# Side-chain replacements in a minibinder against a bacterial PPC domain-containing protein

The target, a bacterial PPC domain-containing protein: MTKLTCSEFKTGRCFVGRLPHGKDLITFIEDFCKKASIQMATFSVIGAVSSVTMGAYDQKQQVYVTFTEEAQLEIATCIGNVSLMDGNPVVHAHIVLGDKQGKVTGGHLFSETILFAGEIELQELTGKPLERAYDDTTGLMLWRYRNEP

The starting minibinder, 84 residues long: MDEEEERIVRRLRFAGDEAVVDLTRGDLVDEDDPEPSEERIRENAIRVAEIIAKHSPPPPGMQYEVRIIIKGNNIKLIIKPLPR

A model of the two together, with the target as the first chain:
């Protein structure tokens, strides 16, 4: 009947830590995962940024349209996962940010998002890692399961 | 291609694997809204990004990002391949 395309994983190591001031949020997590030999994970981040790049996918033109903004913003939530692309850990994350006036914005998170302060919870998943590959239908880098074309 | 699209496409410049369009806020002002809000400027910048993406779609197997950077009167759109 209805079937979820998925792979089963077990929990591995769990990391709770402080993210470094002034570093790129995405590349820091990717570099940490590479150094710690983490291939699959989920994570959440709260904190603050001094700049952000985020946006959304234009489904018709099949490109991301993003804005880079230097601003003092609170990370109300940042949720993401880590998996492999060409054998390297990559982050896929979405973020919700708040300003001093309480206005909230959000979207798909991109590099050139600079941490002011951050706290991360990262849960390693153990099992055969998922690989992202280009999907002709959507133009997105999606997880490729073995019996899919 | 309409007159606005041609004007934007003509302003594309290439630097390596990136393409760049440099605009001013005035380039994003519609005749029917001569003193646009910040939200309207952002909407119009997205419309320019859509025009660029339509004209220069990514090759199959590749992803592009159209990044919009607004600093004062200057608006830069950068079309770049996404990191691998």
């Amino acid at each position: 009947m209805t079937k979820l395309t998925c792979s089963e994983f077990k929990t591995g190591r769990c990391f709770v830590g402080r993210l470094p001031h002034g570093k790129d949020l995405i590349t820091f997590i990717e570099d940490f995962c590479k150094k710690a030999s983490i291939q699959m994970a989920t994570f959440s981040v709260i904190g603050a940024v001094s700049s952000v790049t985020m946006g959304a996918y234009d489904q018709k033109q099949q490109v991301y349209v993003t804005f880079t903004e230097e601003a003092q913003l609170e990370i109300a939530t940042c949720i993401g996962n880590v998996s492999l692309m060409d054998g390297n850990p990559v982050v896929h994350a979405h973020i919700v940010l708040g300003d001093k006036q309480g206005k909230v914005t959000g979207g798909h998170l991109f590099s050139e998002t600079i941490l002011f302060a951050g706290e991360i919870e990262l849960q390693e998943l153990t099992g055969k890692p998922l690989e992202r590959a280009y999907d002709d239908t959507t133009g997105l880098m999606l997880w490729r399961y073995r019996n899919e074309p | 291609m309409d007159e606005e699209e041609e004007r934007i496409v003509r302003r594309l410049r290439f630097a390596g694997d990136e393409a760049v369009v440099d605009l001013t806020r005035g380039d994003l002002v519609d005749e029917d809204d001569p003193e646009p809000s910040e939200e309207r400027i952002r909407e119009n910048a997205i419309r320019v990004a859509e025009i660029i993406a339509k004209h220069s779609p990514p090759p199959p197997g590749m992803q592009y990002e159209v990044r919009i950077i607004i600093k004062g009167n200057n608006i830069k759109l950068i079309i770049k391949p996404l990191p691998r």

The site centres on a target strand running from Gln62 to Glu69. The binder lays its third strand alongside, with its Tyr64, Val66 and Ile68 making backbone hydrogen bonds to the target's Tyr64, Thr66 and Thr68. The binder's second helix covers the target's Val63, Val65 and Phe67, while other binder side chains reach the target's Tyr64 and Phe110.

All structures and binding effects here are computed, and none has been measured. Each trial makes one replacement in the template, meaning the best design so far.

## P60I

The predicted affinity class for P60I is essentially unaltered. Pro60 sits in the binder loop leading into the third strand and has no stable contact with the target. Isoleucine only grazes the target's Tyr134 and Asp136, probably burying too little surface to matter. The template keeps proline.

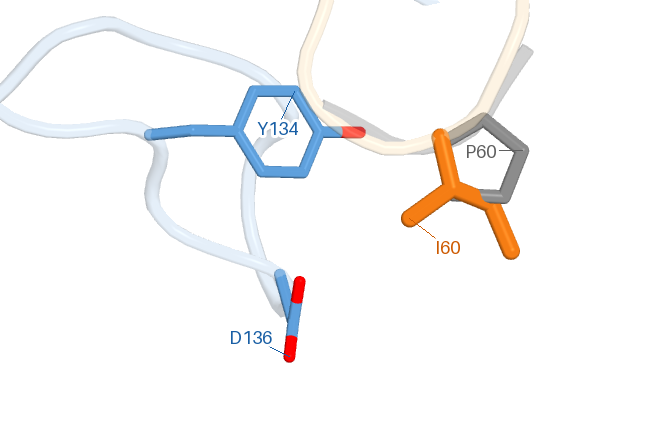
P60I beside the target's Tyr134 and Asp136, with the old side chain in gray, the new one in orange and target residues in blue. Dashes in these pictures mark polar contacts in a single prediction; the text follows the consensus of the predictions, so the two can differ.

## K54E

K54E renders the binder neither noticeably more nor less potent in the prediction. Lys54, on the second helix, has a hydrogen bond to the target's Gln61 involving backbone. Glutamate also hydrogen-bonds to Gln61 and rests against it. That partner is neutral, which may be why either charge is acceptable. Lysine stays.

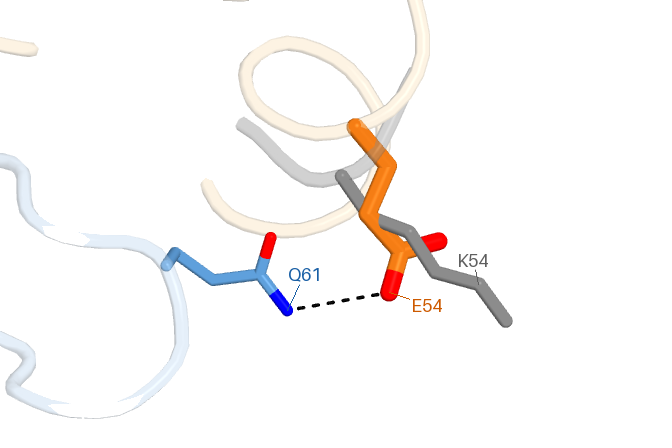
K54E with the target's Gln61.

## R67K

What R67K is predicted to do to binding is weaken it. In the binder's third strand, Arg67 lies against the target's Thr53 and Thr68, hydrogen-bonds to the backbone of Ser111 and forms a salt bridge with Glu112. The lysine variant cannot be placed reliably. Since the charge is conserved, I infer that arginine's reach and broad guanidinium group matter. Arginine is retained.

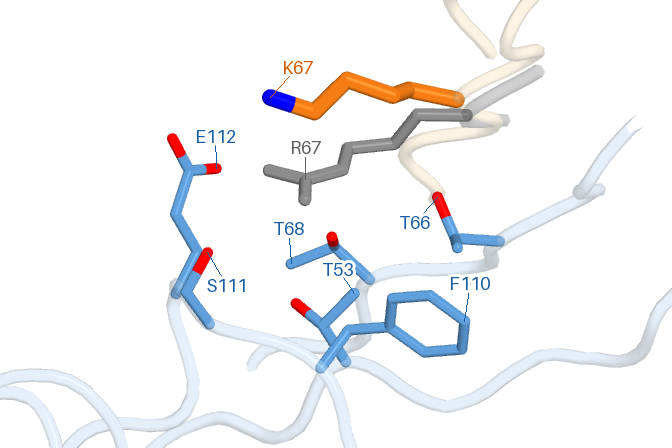
R67K with the target's Thr53, Thr66, Thr68, Phe110, Ser111 and Glu112.

## L82M

For L82M, the computed affinity is compromised. Leu82, in the binder's C-terminal loop, nestles against the target's Tyr64 and Phe110. Methionine is also hydrophobic, but gives no dependable model of the complex. A branched, less flexible side chain may suit these aromatic rings better, and leucine remains.

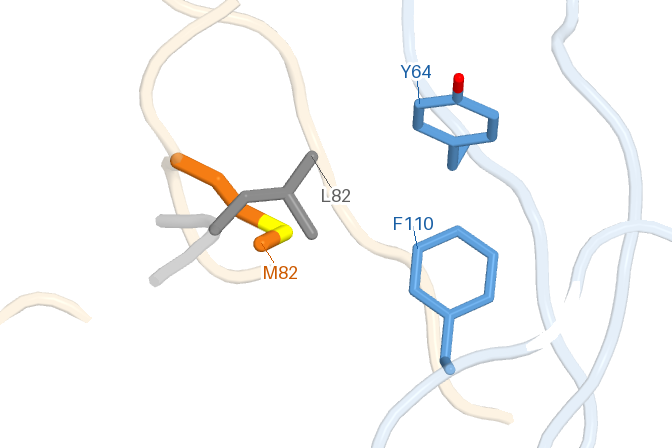
L82M laid onto the earlier design's pose, with the target's Tyr64 and Phe110.

## E50Q

E50Q makes the binder a more potent partner for the target, as modelled. Glu50, on the second helix, holds a negative charge close to the target's Asp58. Glutamine has nearly the same shape, but its neutral amide can donate a hydrogen bond, and it makes one to Asp58. Exchanging repulsion for attraction is the likely source of the gain. E50Q enters the template.

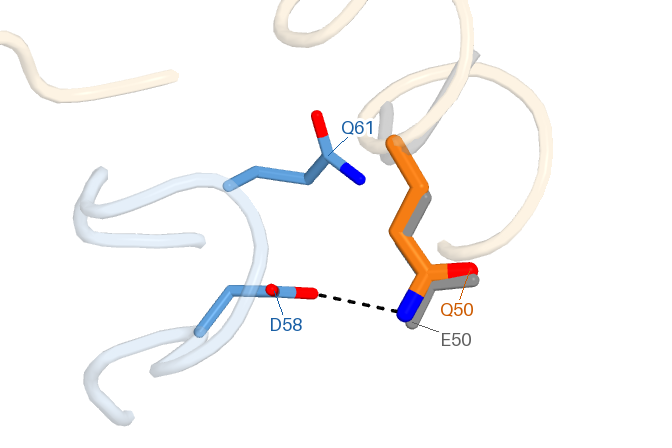
E50Q with the target's Asp58 and Gln61.

## E65Q

The expected effect of E65Q is to weaken binding greatly. Glu65, in the binder's third strand, lies across the target's Tyr64, Thr66 and Phe110 and hydrogen-bonds to Thr66. With glutamine, the binder's position becomes uncertain. Shape changes little, which points to the carboxylate, although no salt bridge is seen that would explain it. Glutamate stays.

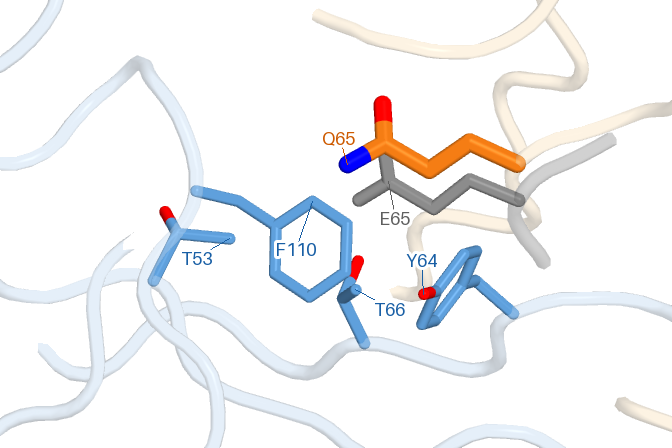
E65Q with the target's Thr53, Tyr64, Thr66 and Phe110.

## E65L

Predicted affinity for E65L is severely compromised. Leucine might seem a natural neighbour for the target's Tyr64 and Phe110, but it cannot make glutamate's side-chain hydrogen bond to Thr66, and no reliable binding arrangement emerges. Hydrophobic surface apparently cannot stand in for the acidic group. The template is unchanged.

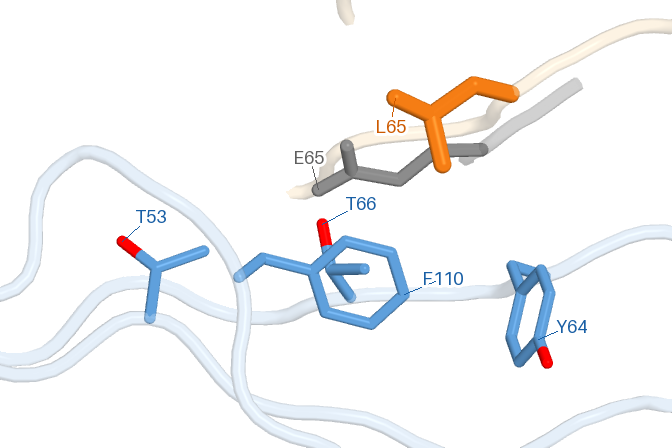
E65L with the target's Thr53, Tyr64, Thr66 and Phe110.

## I46A

I46A leaves the binder far less potent by prediction. Ile46 projects from the second helix onto the target's Val65 and Phe67. Alanine only brushes Phe67, and the binder's Pro58 also loses contact with the target's Val63. Shortening the side chain probably leaves this hydrophobic patch poorly filled. Isoleucine is kept.

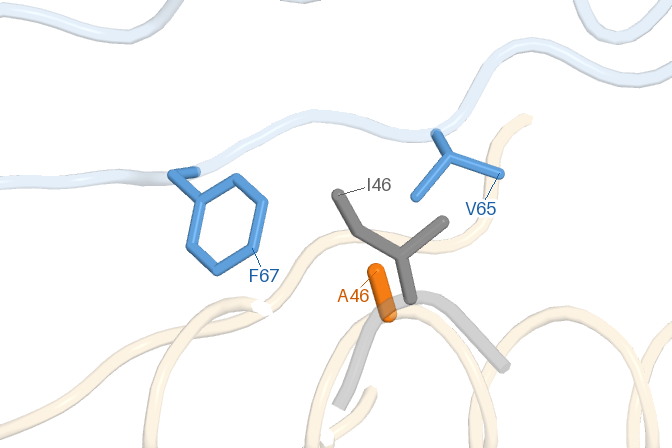
I46A with the target's Val65 and Phe67.

## E65K

What E65K does to modelled binding is weaken it sharply. Lysine puts a positive charge where the binder's glutamate meets the target's Tyr64, Thr66 and Phe110, and the complex can no longer be modelled with confidence. Amide, hydrocarbon and amine all lack the carboxylate, so its loss is the simplest shared explanation. Glu65 remains.

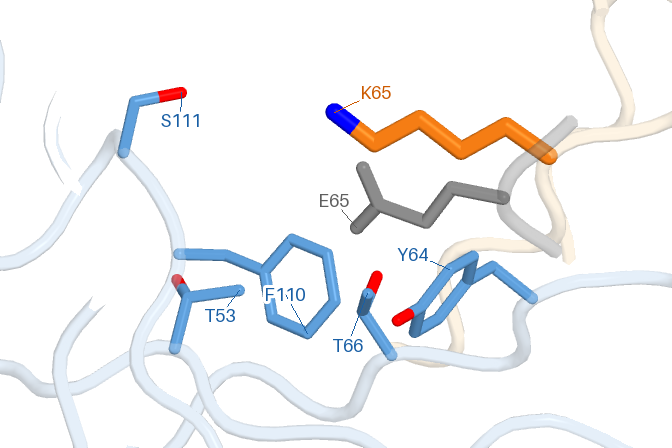
E65K with the target's Thr53, Tyr64, Thr66, Phe110 and Ser111.

## A53R

With A53R, computed affinity is heavily compromised. Ala53, on the second helix, fits against the target's Gln61 and Val63. Arginine merely skims these and Gln62, and the whole binder shifts. The binder's Gln63, Val66 and Arg67 gain contacts with the target's Tyr134, Val63 and Phe110, respectively. However, the helix gives up its contacts from Ile46 to Phe67, Ala49 to Val65 and Gln50 to Asp58. Arginine seems too large to let the helix seat, and alanine stays.

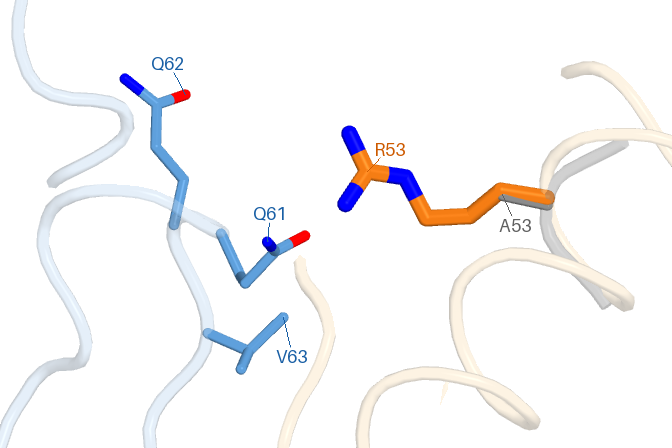
A53R with the target's Gln61, Gln62 and Val63, the old binder laid onto the new pose.

## V66L

V66L is predicted to render the binder less potent. Leucine preserves the backbone hydrogen bonds from the binder's Val66 to the target's Tyr64 and Thr66, and adds contact with Val63 and Val65. Meanwhile, the binder's Ala49 comes away from the target's Val65, and Ala53 from Gln61 and Val63. The longer side chain may gain its contacts by propping the helix off the surface. Valine is retained.

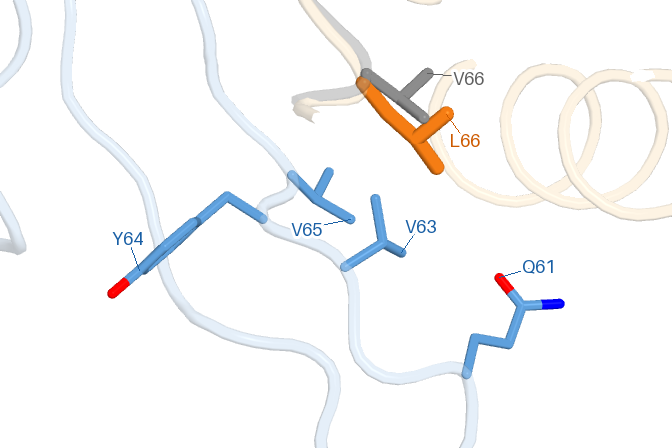
V66L with the target's Gln61, Val63, Tyr64 and Val65.

## M62Q

What M62Q does to predicted binding is strengthen it. The binder's Met62, in the loop before the third strand, has only glancing contact with the target's Tyr134, and so does glutamine. The contacts do not explain the gain, though a polar side chain may suit this loop better. M62Q joins E50Q in the template.

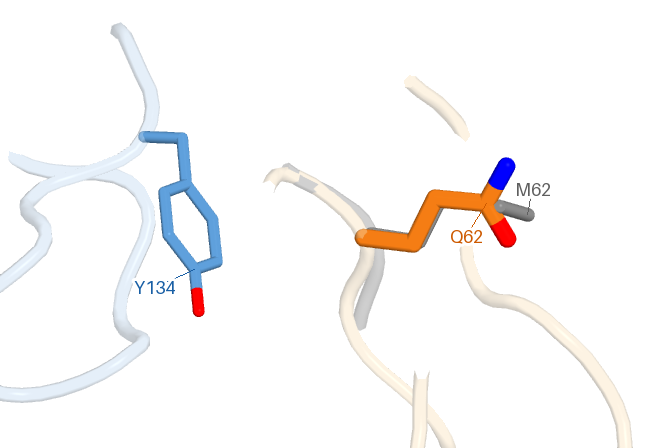
M62Q with the target's Tyr134.

## E65Q with Gln62 in the template

The predicted affinity for E65Q is compromised on this template too, though less severely. This time glutamine can be placed. It keeps the hydrogen bond to the target's Thr66 and the contact with Tyr64, but no longer nestles against Thr66 or Phe110. The binder's Tyr64 also loses contact with the target's Val63. A hydrogen bond alone thus seems insufficient to replace the carboxylate, and glutamate stays.

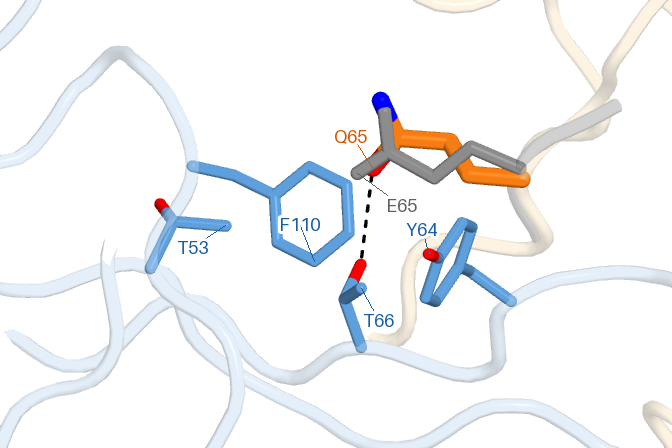
E65Q with the target's Thr53, Tyr64, Thr66 and Phe110.

## E31P

E31P leaves the binder about as potent as before in the calculation. Position 31 is in a binder loop away from the interface, and neither residue makes a lasting target contact. The loop appears to tolerate proline's stiffer backbone without benefit, so the replacement is not carried forward.

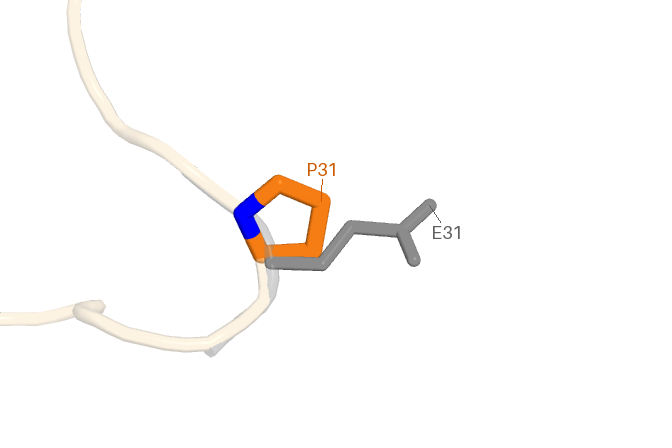
E31P, with no target residue close enough to be drawn.

## R42E

The computed effect of R42E is to weaken binding. Arg42, on the second helix, leans against the target's Phe67, as does glutamate. The likely difference is charge, since the target's Glu69 is nearby. Arg42 forms a salt bridge with it in the starting design, although not in the current template's model, so this remains an inference. Arginine is kept.

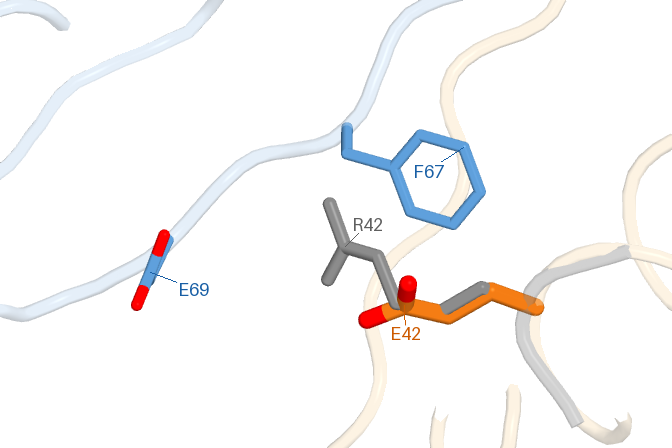
R42E with the target's Phe67 and Glu69.

## R40I

For R40I, expected affinity is practically unaltered. Although position 40 belongs to the binder's second helix, neither arginine nor isoleucine engages the target consistently. A contact appears elsewhere, between the binder's Pro83 and the target's Met85, without evident benefit. The template keeps arginine.

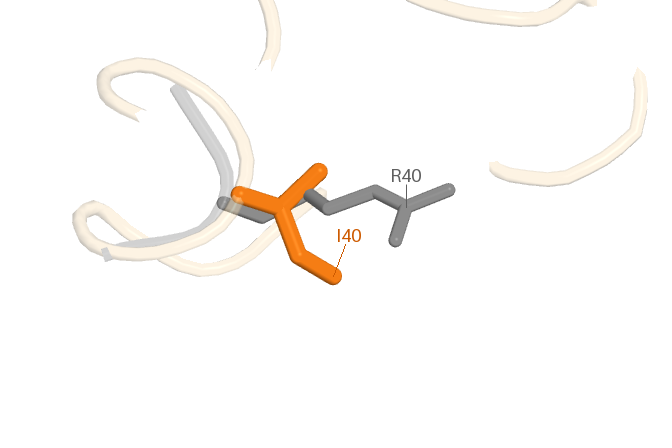
R40I, with no target residue near enough to be drawn.

## P58R

P58R renders the binder more potent in the prediction. Pro58, in the loop after the second helix, rests on the target's Val63. Arginine instead hydrogen-bonds to the backbone of the target's Gln61 and Gln62, which proline cannot do as a donor. The helix contacts also change: Ala45 meets the target's Phe67, and Gln50 adds a hydrogen bond with Gln61 involving backbone, while Ile46 leaves Val65 and Ala53 leaves Gln61 and Val63. The new interactions apparently outweigh the lost packing, and P58R is carried forward.

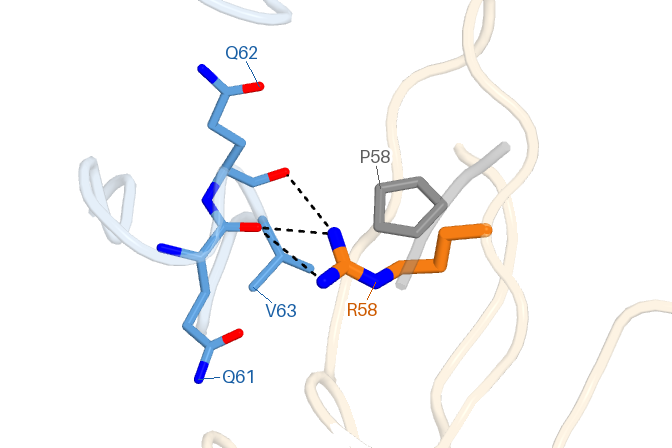
P58R with the target's Gln61, Gln62 and Val63.

## The resulting design and what the target wants

The best design combines E50Q, M62Q and P58R: MDEEEERIVRRLRFAGDEAVVDLTRGDLVDEDDPEPSEERIRENAIRVAQIIAKHSPRPPGQQYEVRIIIKGNNIKLIIKPLPR

Its interface is modelled with confidence, and its predicted binding is far better than that of the starting design.

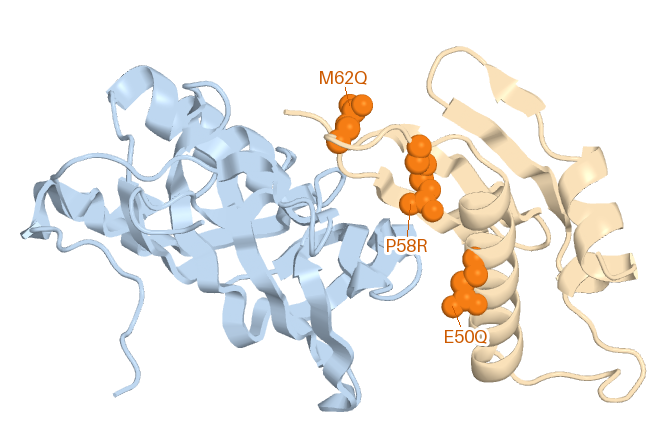
The whole final complex, with the target in pale blue, the binder in pale orange and side chains that differ from the start as orange spheres.

The predictions favor a binder strand paired through positions 64, 66 and 68 with the target's Tyr64, Thr66 and Thr68. Along that strand they prefer glutamate at 65 over glutamine, leucine or lysine, and valine at 66 over leucine. Arginine is preferred to lysine at 67, although in the final model it retains only its contact with the target's Thr53.

They also favor close hydrophobic cover. The binder's Ile46, with Ala45, Ile68 and Ile70, covers the target's Phe67, Ala49 meets Val65, and Leu82 sits against Tyr64 and Phe110. Shrinking position 46 to alanine, enlarging 53 to arginine and putting methionine at 82 are all best avoided.

Around this core, the predictions favor polar side chains matched to their neighbours: Gln50 facing the target's Asp58, Arg58 reaching the backbone of Gln61 and Gln62, and Arg42, which again bridges to Glu69 in the final model. Glutamate is disfavored at both 42 and 50, each near an acidic target residue. Glutamine is preferred to methionine at binder position 62 for reasons that remain unclear, while the replacements tried at 31, 40, 54 and 60 make little predicted difference.